# Mutating an antibody Fv against an Aliikangiella monooxygenase

The starting design was an antibody Fv set against a helix and neighbouring strands of an antibiotic biosynthesis monooxygenase from Aliikangiella. Structures and changes in binding were all predicted by computation, and none was confirmed by measurement.

Target: MIRVIIERQINDGCFHDYLDLIRRARKQATAIDGFIAGELLHEKSNENHAVIISSWENCESWESWLNSEERKAVMSDMRPLLENDEKITVLESSQLLS

Starting design: VH: QVQLVQSGAEVKKPGSSVKVSCKASGGSSLYTEDSWVRQAPGQGLEWMGSIDPNLRYVNYAQKFQGRVTITADESTSTAYMELSSLRSEDTAVYYCAREVNGYEEHWGQGTLVTVSS VL: DIQMTQSPSSVSASVGDRVTITCRASQGIGTTLNWYQQKPGKAPKLLIYAASKLQSGVPSRFSGSGSGTDFTLTISSLQPEDFATYYCQQDNKHDTFGQGTKVEIK

Co-folded model of the target and the binder:
């Protein structure tokens, strides 16, 4: 199991349009084999700093979504809503604790 | 297994409001979205709106914007749909549906709302 | 809102026939398209999600295809229990349904 963190800075006044796209993206991502879960959060002191924490069975499942035509379409619609490029961090469990 | 139980049938007068409840029991999920769909006698399915209680995100069909209010009470696992300014054409069976973990989908039994003078 | 147009409005077919139902969206929706089956007096049942993915417990004679604006539900060999009304639904934005297709068994 891996976790993927996505950070986005949303332009002022665009958050509702962003949520419309996230709902669409979520429905498409959950159709990918190996999707486990997703949660949308925002920074408490910066409501336009959106954070997604998602869980996937493996990197291959995440990459299937990342490179999908469906994700490309969502990102094309999303680009005008963002101040800058999204930051994606892929995480795995630390083996040092087991 | 998740079960959705809706409130009972109602008879309402034109101009009044109705509030239908949908209580979930059993099972747990990582994510839920509740939707409301109605069906007039002999007619097709009509989506009214959806709620994601975690995001506090509600989305309404354009036709119902301004007349429908969808809410959720996470502590009781209950969703609500309230339709105001009722007309005779609002006579329908009202369904709730819950999407769990993407594509696991459950439906309530339906609630008949009859609008007549 | 996105308009969904189903065709045909009804079809009469025999057991064993191949039945094809089409659905057209008024704008591109990618693969955010679901197919439902509804029998009289019952809540709808999800058959196909994401245009082509079969819901658990649904017989393999049901299949879906398409992307963008044009979508198809196919029943490869019609069975007596498949008498029902079928709906497409887009869930890209505002989850609109098509008007339905009634399948009648001769």
């Amino acid at each position: 199991m891996i976790r993927v963190i996505i950070e986005r800075q949303i332009n002022d006044g665009c958050f509702h349009d962003y949520l419309d796209l996230i709902r669409r993206a979520r429905k498409q991502a959950t159709a990918i084999d190996g999707f486990i879960a997703g949660e949308l959060l925002h920074e408490k002191s910066n409501e336009n700093h959106a954070v997604i924490i998602s869980s996937w069975e493996n990197c291959e499942s995440w990459e299937s979504w990342l490179n999908s035509e469906e994700r490309k379409a969502v990102m094309s619609d999303m680009r005008p809503l963002l101040e800058n490029d999204e930051k994606i961090t892929v995480l795995e469990s630390s083996q040092l604790l087991s | 297994q998740v079960q959705l139980v809706q409130s009972g049938a109602e008879v309402k007068k034109p101009g009044s409001s109705v509030k239908v409840s949908c209580k979930a029991s059993g099972g747990s999920s990582l994510y839920t979205e509740d939707s409301w769909v109605r069906q007039a006698p002999g007619q097709g399915l009509e989506w009214m709106g959806s709620i994601d209680p975690n995001l506090r995100y509600v989305n309404y069909a354009q036709k119902f914007q301004g007349r429908v209010t969808i809410t959720a009470d996470e502590s009781t696992s209950t969703a609500y749909m309230e339709l105001s300014s009722l007309r005779s054409e609002d006579t329908a069976v009202y369904y709730c549906a819950r999407e769990v973990n993407g594509y696991e989908e459950h439906w309530g039994q339906g609630t008949l709302v009859t609008v007549s003078s | 809102d996105i308009q969904m147009t189903q065709s045909p409005s009804s079809v009469s077919a025999s057991v064993g026939d191949r039945v094809t139902i089409t659905c057209r969206a008024s704008q591109g929706i990618g693969t955010t398209l679901n197919w439902y089956q509804q029998k009289p007096g019952k809540a709808p049942k999800l058959l196909i999600y994401a245009a082509s993915k079969l819901q658990s417990g649904v017989p393999s004679r049901f299949s879906g295809s398409g992307s963008g604006t044009d979508f198809t539900l196919t029943i490869s060999s019609l069975q007596p229990e498949d008498f029902a009304t079928y709906y497409c639904q887009q869930d890209n934005k505002h989850d609109t349904f098509g008007q339905g297709t009634k399948v009648e068994i001769k």

Antibody residues carry HC (heavy chain) or LC (light chain) and are numbered sequentially along each chain. Residues without a prefix belong to the target.

HC E33, HC E99, LC D91 and LC D95 formed salt bridges with the helix's basic patch of R23, R26 and K27. HC Y57 lay against H16 and L19 and hydrogen-bonded to D20, while HC L30 and HC L55 reached the strands at A37 and L40. Each candidate was built from, and compared with, the best design so far, called the parent sequence.

## HC S28T and LC T31A/N92L/H94K

LC N92 rested against R24 and LC T31 grazed E70; HC S28 and LC H94 had no steady contact. Incorporating these mutations was predicted to leave affinity about the same, and they were not kept. LC L92 still met R24 and LC K94 only brushed R23, suggesting that little of importance had changed.

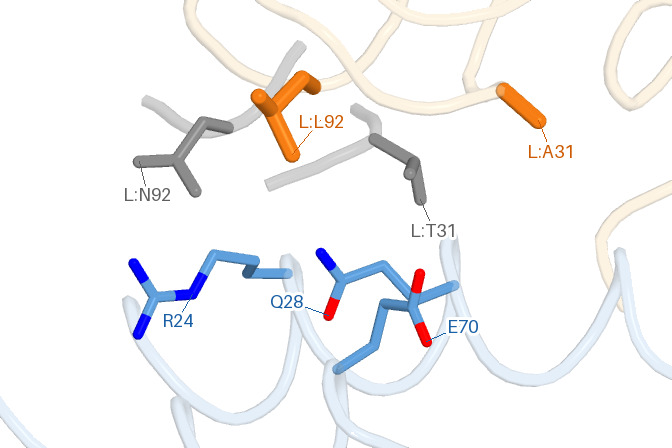
LC N92L and LC T31A near target R24, Q28 and E70, with old side chains gray, new ones orange and target residues blue. Dashes in these pictures mark polar contacts in a single prediction; the description keeps to bonds found in a majority of the models.

## HC E33D and LC N92G

HC E33 formed salt bridges with R23, R26 and K27, and LC N92 touched R24. Introducing the pair lowered predicted binding sharply, and the candidate could not be placed reliably on the target. The shorter aspartate may have fallen short of the basic patch, although glycine could also have loosened the LC loop.

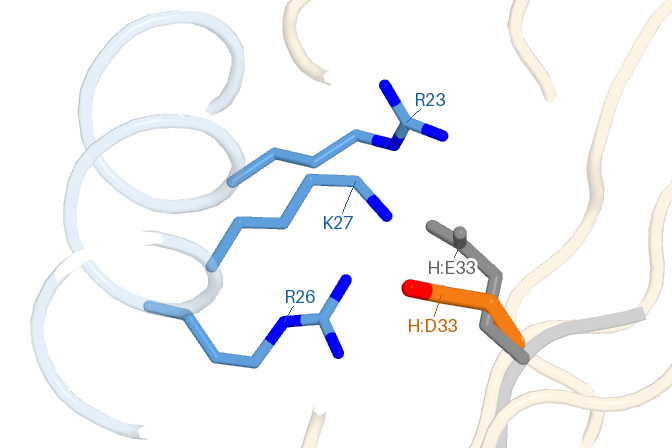
HC E33D with target R23, R26 and K27, the variant overlaid on the earlier pose.

## LC D91M/K93Y

LC D91 paired with K27, and LC K93 with D20. The LC D91M/K93Y variant was predicted to bind better and became the parent sequence. LC M91 lay against K27, which LC T32 now also touched, while LC Y93 found no steady partner. Both salt bridges were evidently dispensable, but the contacts did not clearly explain the gain.

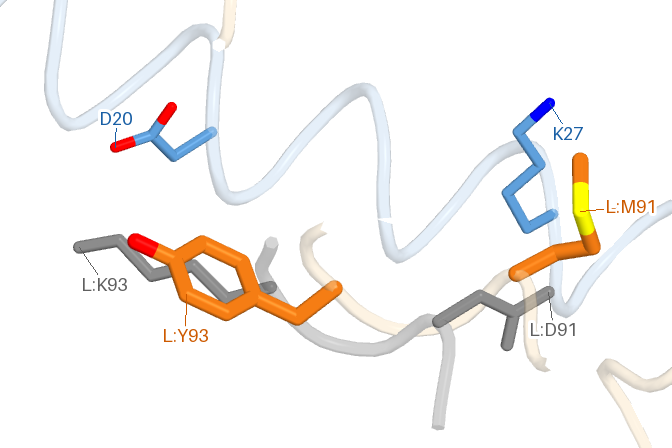
LC D91M and LC K93Y with target D20 and K27.

## HC Y103D and LC D95Y

HC Y103 grazed I36, and LC D95 formed a salt bridge with R23. When introduced, these mutations impaired modelled binding and were dropped. HC D103 made no steady contact, and LC Y95 leaned on K27. A neutral ring probably could not replace the charge facing R23, though either mutation may have contributed.

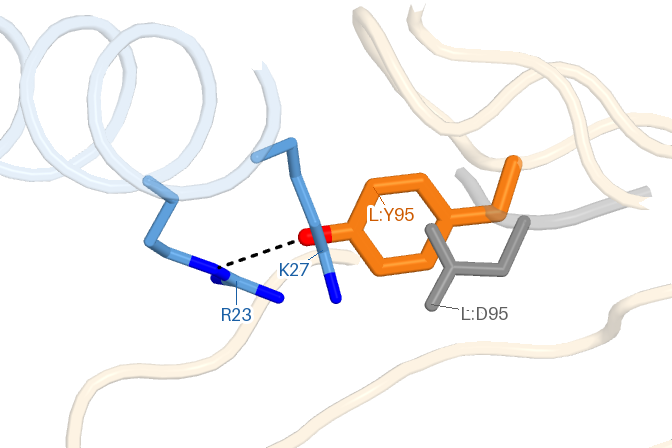
LC D95Y with target R23 and K27.

## HC L55F and LC N92L

HC L55 touched only L40; LC N92 met R24 and hydrogen-bonded to Q28. Incorporating both mutations boosted predicted affinity, and they were carried forward. HC F55 spread across F15, L19, L40, L41 and H42, and LC L92 lay against R24 and Q28. HC Y31 also gained F35 and a backbone hydrogen bond to G38. Filling a largely hydrophobic patch with a ring was the likelier cause, since LC N92L had earlier appeared in a neutral candidate, but neither mutation was tested alone.

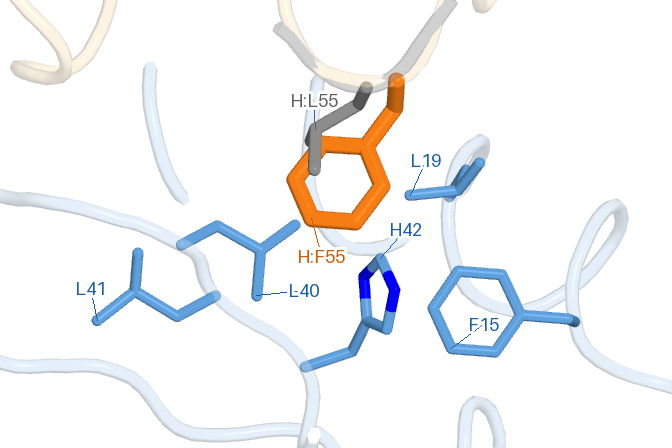
HC L55F with target F15, L19, L40, L41 and H42.

## HC S29A/Y31F/F55P/Y57N

HC S29 hydrogen-bonded to E39, and HC Y31 contacted R26, F35 and G38 through L40. HC F55 and HC Y57 covered the patch around L19. Introducing all four mutations was computed to lower binding greatly, leaving no trustworthy binding geometry, and they were discarded. Losing two rings probably removed much of the hydrophobic contact, and proline may have distorted the loop.

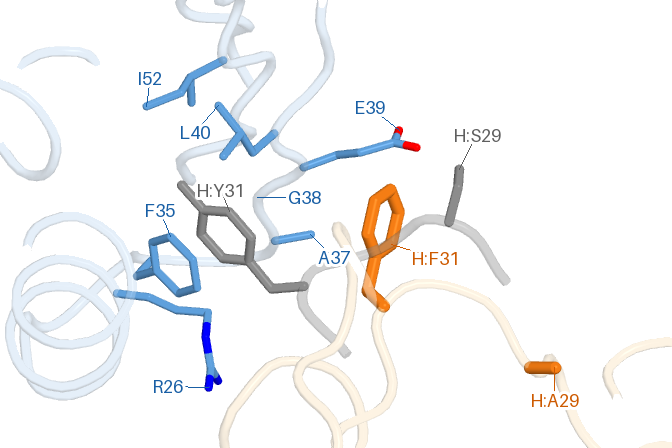
HC Y31F and HC S29A with target R26, F35, A37 through L40, and I52.

## HC G102T/Y103L

HC G102 skimmed T30, and HC Y103 hydrogen-bonded to the I36 backbone. This variant was expected to bind far worse and was set aside. HC T102 reached R26, T30 and F35, but HC L103 made no steady contact, and HC Y31 lost R26, F35 and G38. Bulk replacing glycine may have crowded out that neighbouring tyrosine.

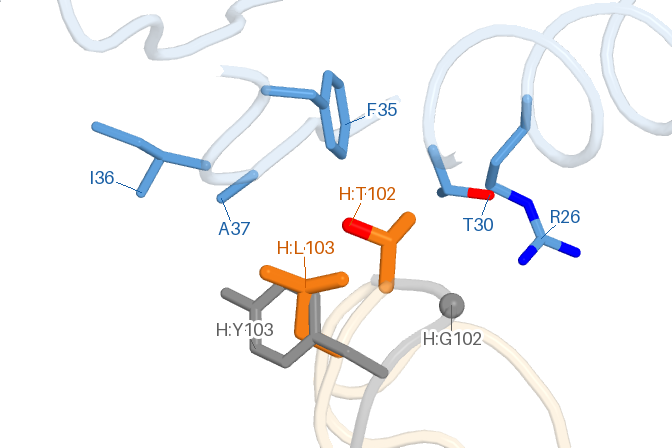
HC G102T and HC Y103L with target R26, T30, F35, I36 and A37.

## HC F55L/N101D

HC F55 filled the hydrophobic patch, while HC N101 touched F35 and A37 and hydrogen-bonded to the G38 backbone. When introduced, the pair impaired predicted binding and was not retained. HC L55 reached only L40, HC D101 merely brushed T30, and HC E99 lost its salt bridge to R26. Leucine probably underfilled the patch, and aspartate lacks the amide that can donate a hydrogen bond.

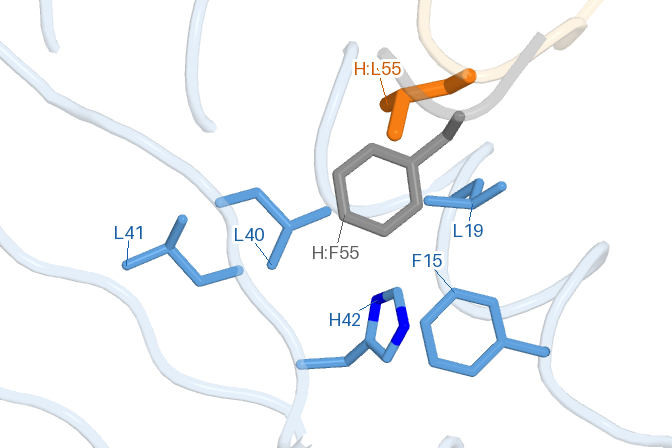
HC F55L with target F15, L19, L40, L41 and H42.

## HC S29G/L30S

HC S29 hydrogen-bonded to E39, and HC L30 lightly touched A37 and G38. Incorporating these mutations reduced computed affinity steeply, so the parent sequence stayed. Neither new residue held a contact, and HC Y31 again lost R26, F35 and G38. A more flexible loop may have positioned that ring poorly.

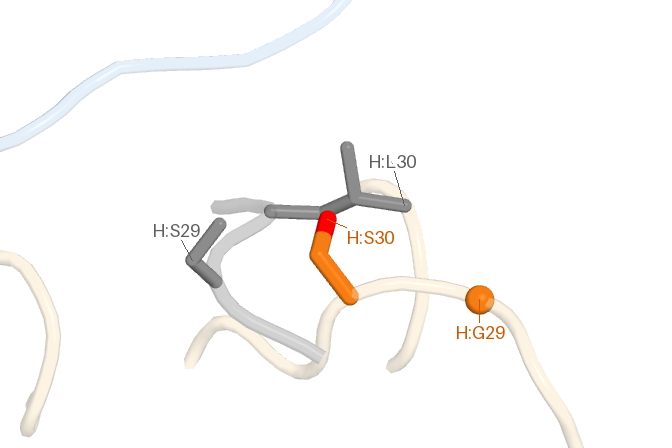
HC L30S and HC S29G, with the earlier binder overlaid on the new pose and no target residue near enough to draw.

## HC Y57W and LC T31H

HC Y57 lay along H16, L19 and D20, hydrogen-bonding to the last, and LC T31 grazed A31. Introducing the pair left predicted binding essentially intact, and it was not adopted. HC W57 preserved those interactions and added R23, while LC H31 settled against A31. Tryptophan, another aromatic hydrogen-bond donor, apparently did the same job as tyrosine.

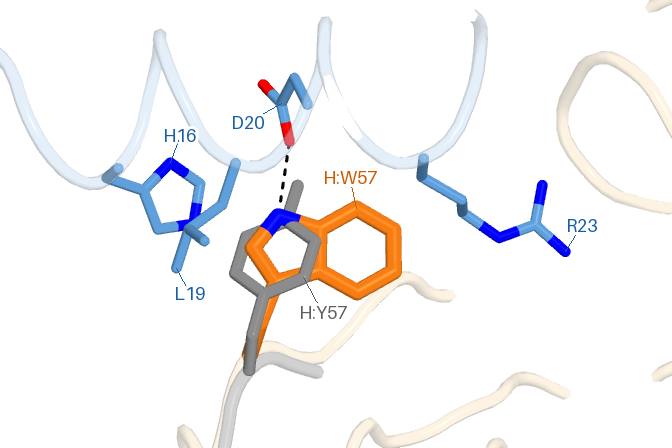
HC Y57W with target H16, L19, D20 and R23.

## HC E99T and LC T32S

HC E99 formed salt bridges with R26 and K27, and LC T32 rested on K27 and Q28. The variant was predicted to bind much worse and was rejected. HC T99 lost both bridges, and LC S32 retained only a faint touch on Q28. Removing a central acid was the likely cost, perhaps compounded by the missing methyl group.

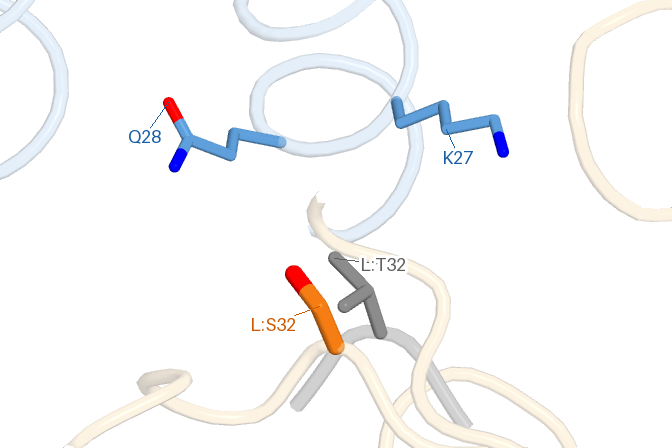
LC T32S with target K27 and Q28.

## HC L30V/S50R/Y57L and LC D95S

HC L30 grazed A37 and G38, and HC S50 grazed R23. HC Y57 hydrogen-bonded to D20, while LC D95 paired with R23 and K27. When introduced together, the mutations severely impaired modelled binding and were abandoned. HC R50 put a positive charge beside R23 just as LC S95 removed a negative one, probably making the site repulsive. HC L57 also lost H16 and the hydrogen bond.

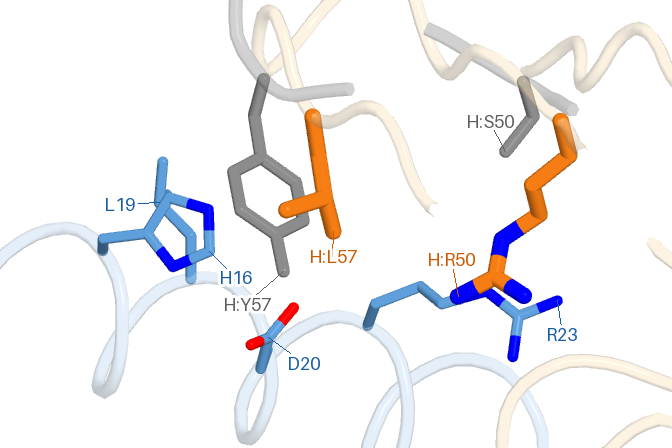
HC Y57L and HC S50R with target H16, L19, D20 and R23.

## HC S29D/Y57L/G102F and LC L92V

HC S29 bonded to E39, HC Y57 spanned H16, L19 and D20, HC G102 skimmed T30, and LC L92 met R24 and Q28. Incorporating this set was predicted to reduce affinity greatly, and it went no further. HC D29 lost E39, plausibly through charge repulsion; HC L57 kept only L19, and LC V92 only R24. HC F102 reached T30 and F35 while HC Y31 lost contacts, echoing the possible crowding by HC T102.

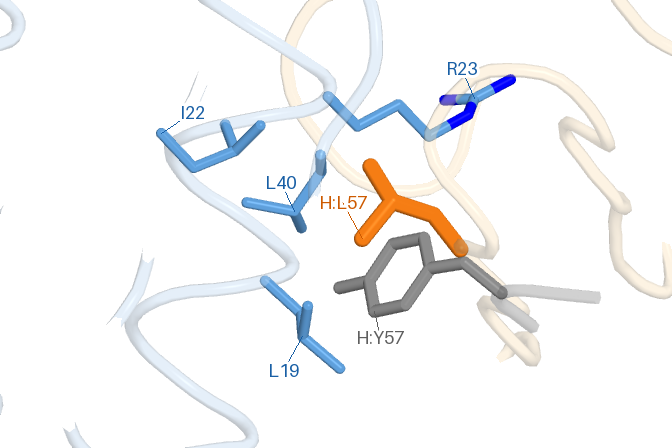
HC Y57L with target L19, I22, R23 and L40, the earlier binder overlaid on the new pose.

## HC L30K/Y31F

HC L30 brushed A37 and G38, while HC Y31 contacted R26, F35 and G38 through L40. Introducing HC L30K/Y31F lowered computed binding, leaving the parent sequence in place. HC K30 touched E39 without forming a salt bridge. HC F31 lost L40 but kept the rest and added a backbone hydrogen bond to R26. These contacts offered no clear explanation.

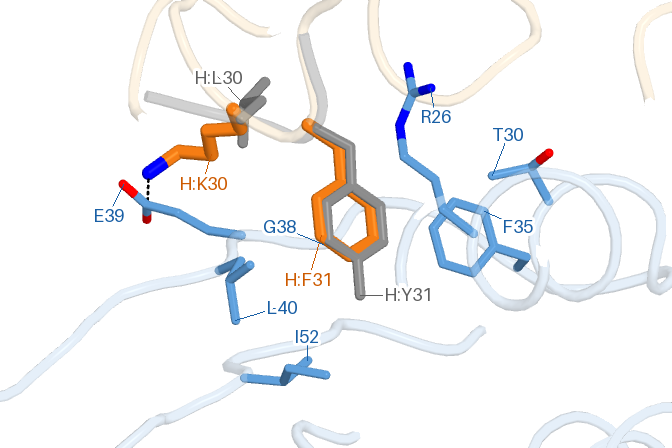
HC Y31F and HC L30K with target R26, T30, F35, G38, E39, L40 and I52.

## HC Y31W/T32V/V100I and LC T32V

HC Y31 lay between R26 and the strand around G38, and LC T32 rested on K27 and Q28. HC T32 and HC V100 had no steady contact. This variant was predicted to bind better and became the parent sequence. HC W31 met R26, G38 and E39, with a backbone hydrogen bond to R26. HC V32 and HC I100 brushed R26, LC V32 kept both partners, and LC Y93 gained R24. Nonpolar packing around the long basic side chains may have helped, but no single mutation could be credited.

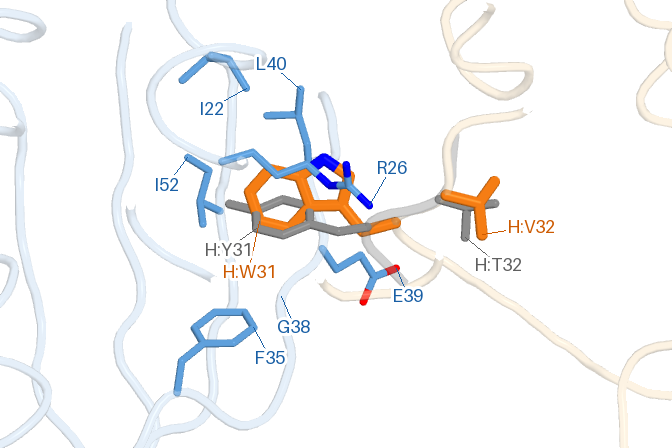
HC Y31W and HC T32V with target I22, R26, F35, G38, E39, L40 and I52.

## HC V58I and LC M91S

HC V58 had no steady contact, and LC M91 now only grazed R23 and K27. When introduced, the pair had little effect on predicted binding and was not kept. HC I58 likewise found no partner, while LC S91 made a backbone hydrogen bond to R23. Neither side chain seemed to carry much of the interface.

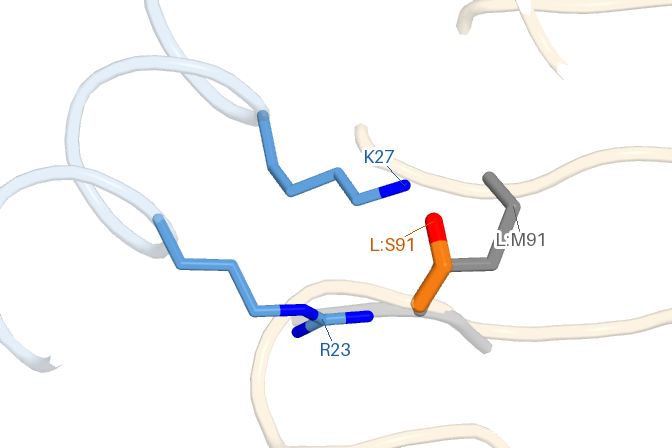
LC M91S with target R23 and K27.

## The resulting design and the target's preferences

The best design carried HC Y31W/T32V/L55F/V100I and LC T32V/D91M/N92L/K93Y. It was predicted to bind far better than the starting design, with moderate confidence in its interface.

Final design: VH: QVQLVQSGAEVKKPGSSVKVSCKASGGSSLWVEDSWVRQAPGQGLEWMGSIDPNFRYVNYAQKFQGRVTITADESTSTAYMELSSLRSEDTAVYYCAREINGYEEHWGQGTLVTVSS VL: DIQMTQSPSSVSASVGDRVTITCRASQGIGTVLNWYQQKPGKAPKLLIYAASKLQSGVPSRFSGSGSGTDFTLTISSLQPEDFATYYCQQMLYHDTFGQGTKVEIK

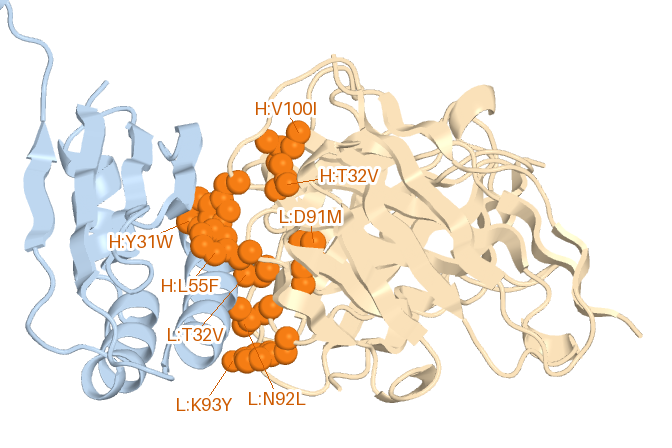
The whole final complex, with the target pale blue, the binder pale orange and side chains that differ from the start as orange spheres.

Although mutations were always tested in groups, the predictions favored consistent themes. The basic patch of R23, R26 and K27 suited glutamates at HC 33 and HC 99 and aspartate at LC 95, with nonpolar neighbours such as LC V32 and LC L92. The patch around L19 and L40 suited phenylalanine at HC 55, beside a hydrogen-bonding aromatic at HC 57 facing D20. Toward the strand, the predictions favored tryptophan or tyrosine at HC 31, serine at HC 29, and the backbone-binding side chains of HC N101 and HC Y103.

They argued against shortening or removing those three acids, placing positive charge beside R23, shrinking the CDR-H2 aromatics, loosening CDR-H1, or adding bulk at HC G102.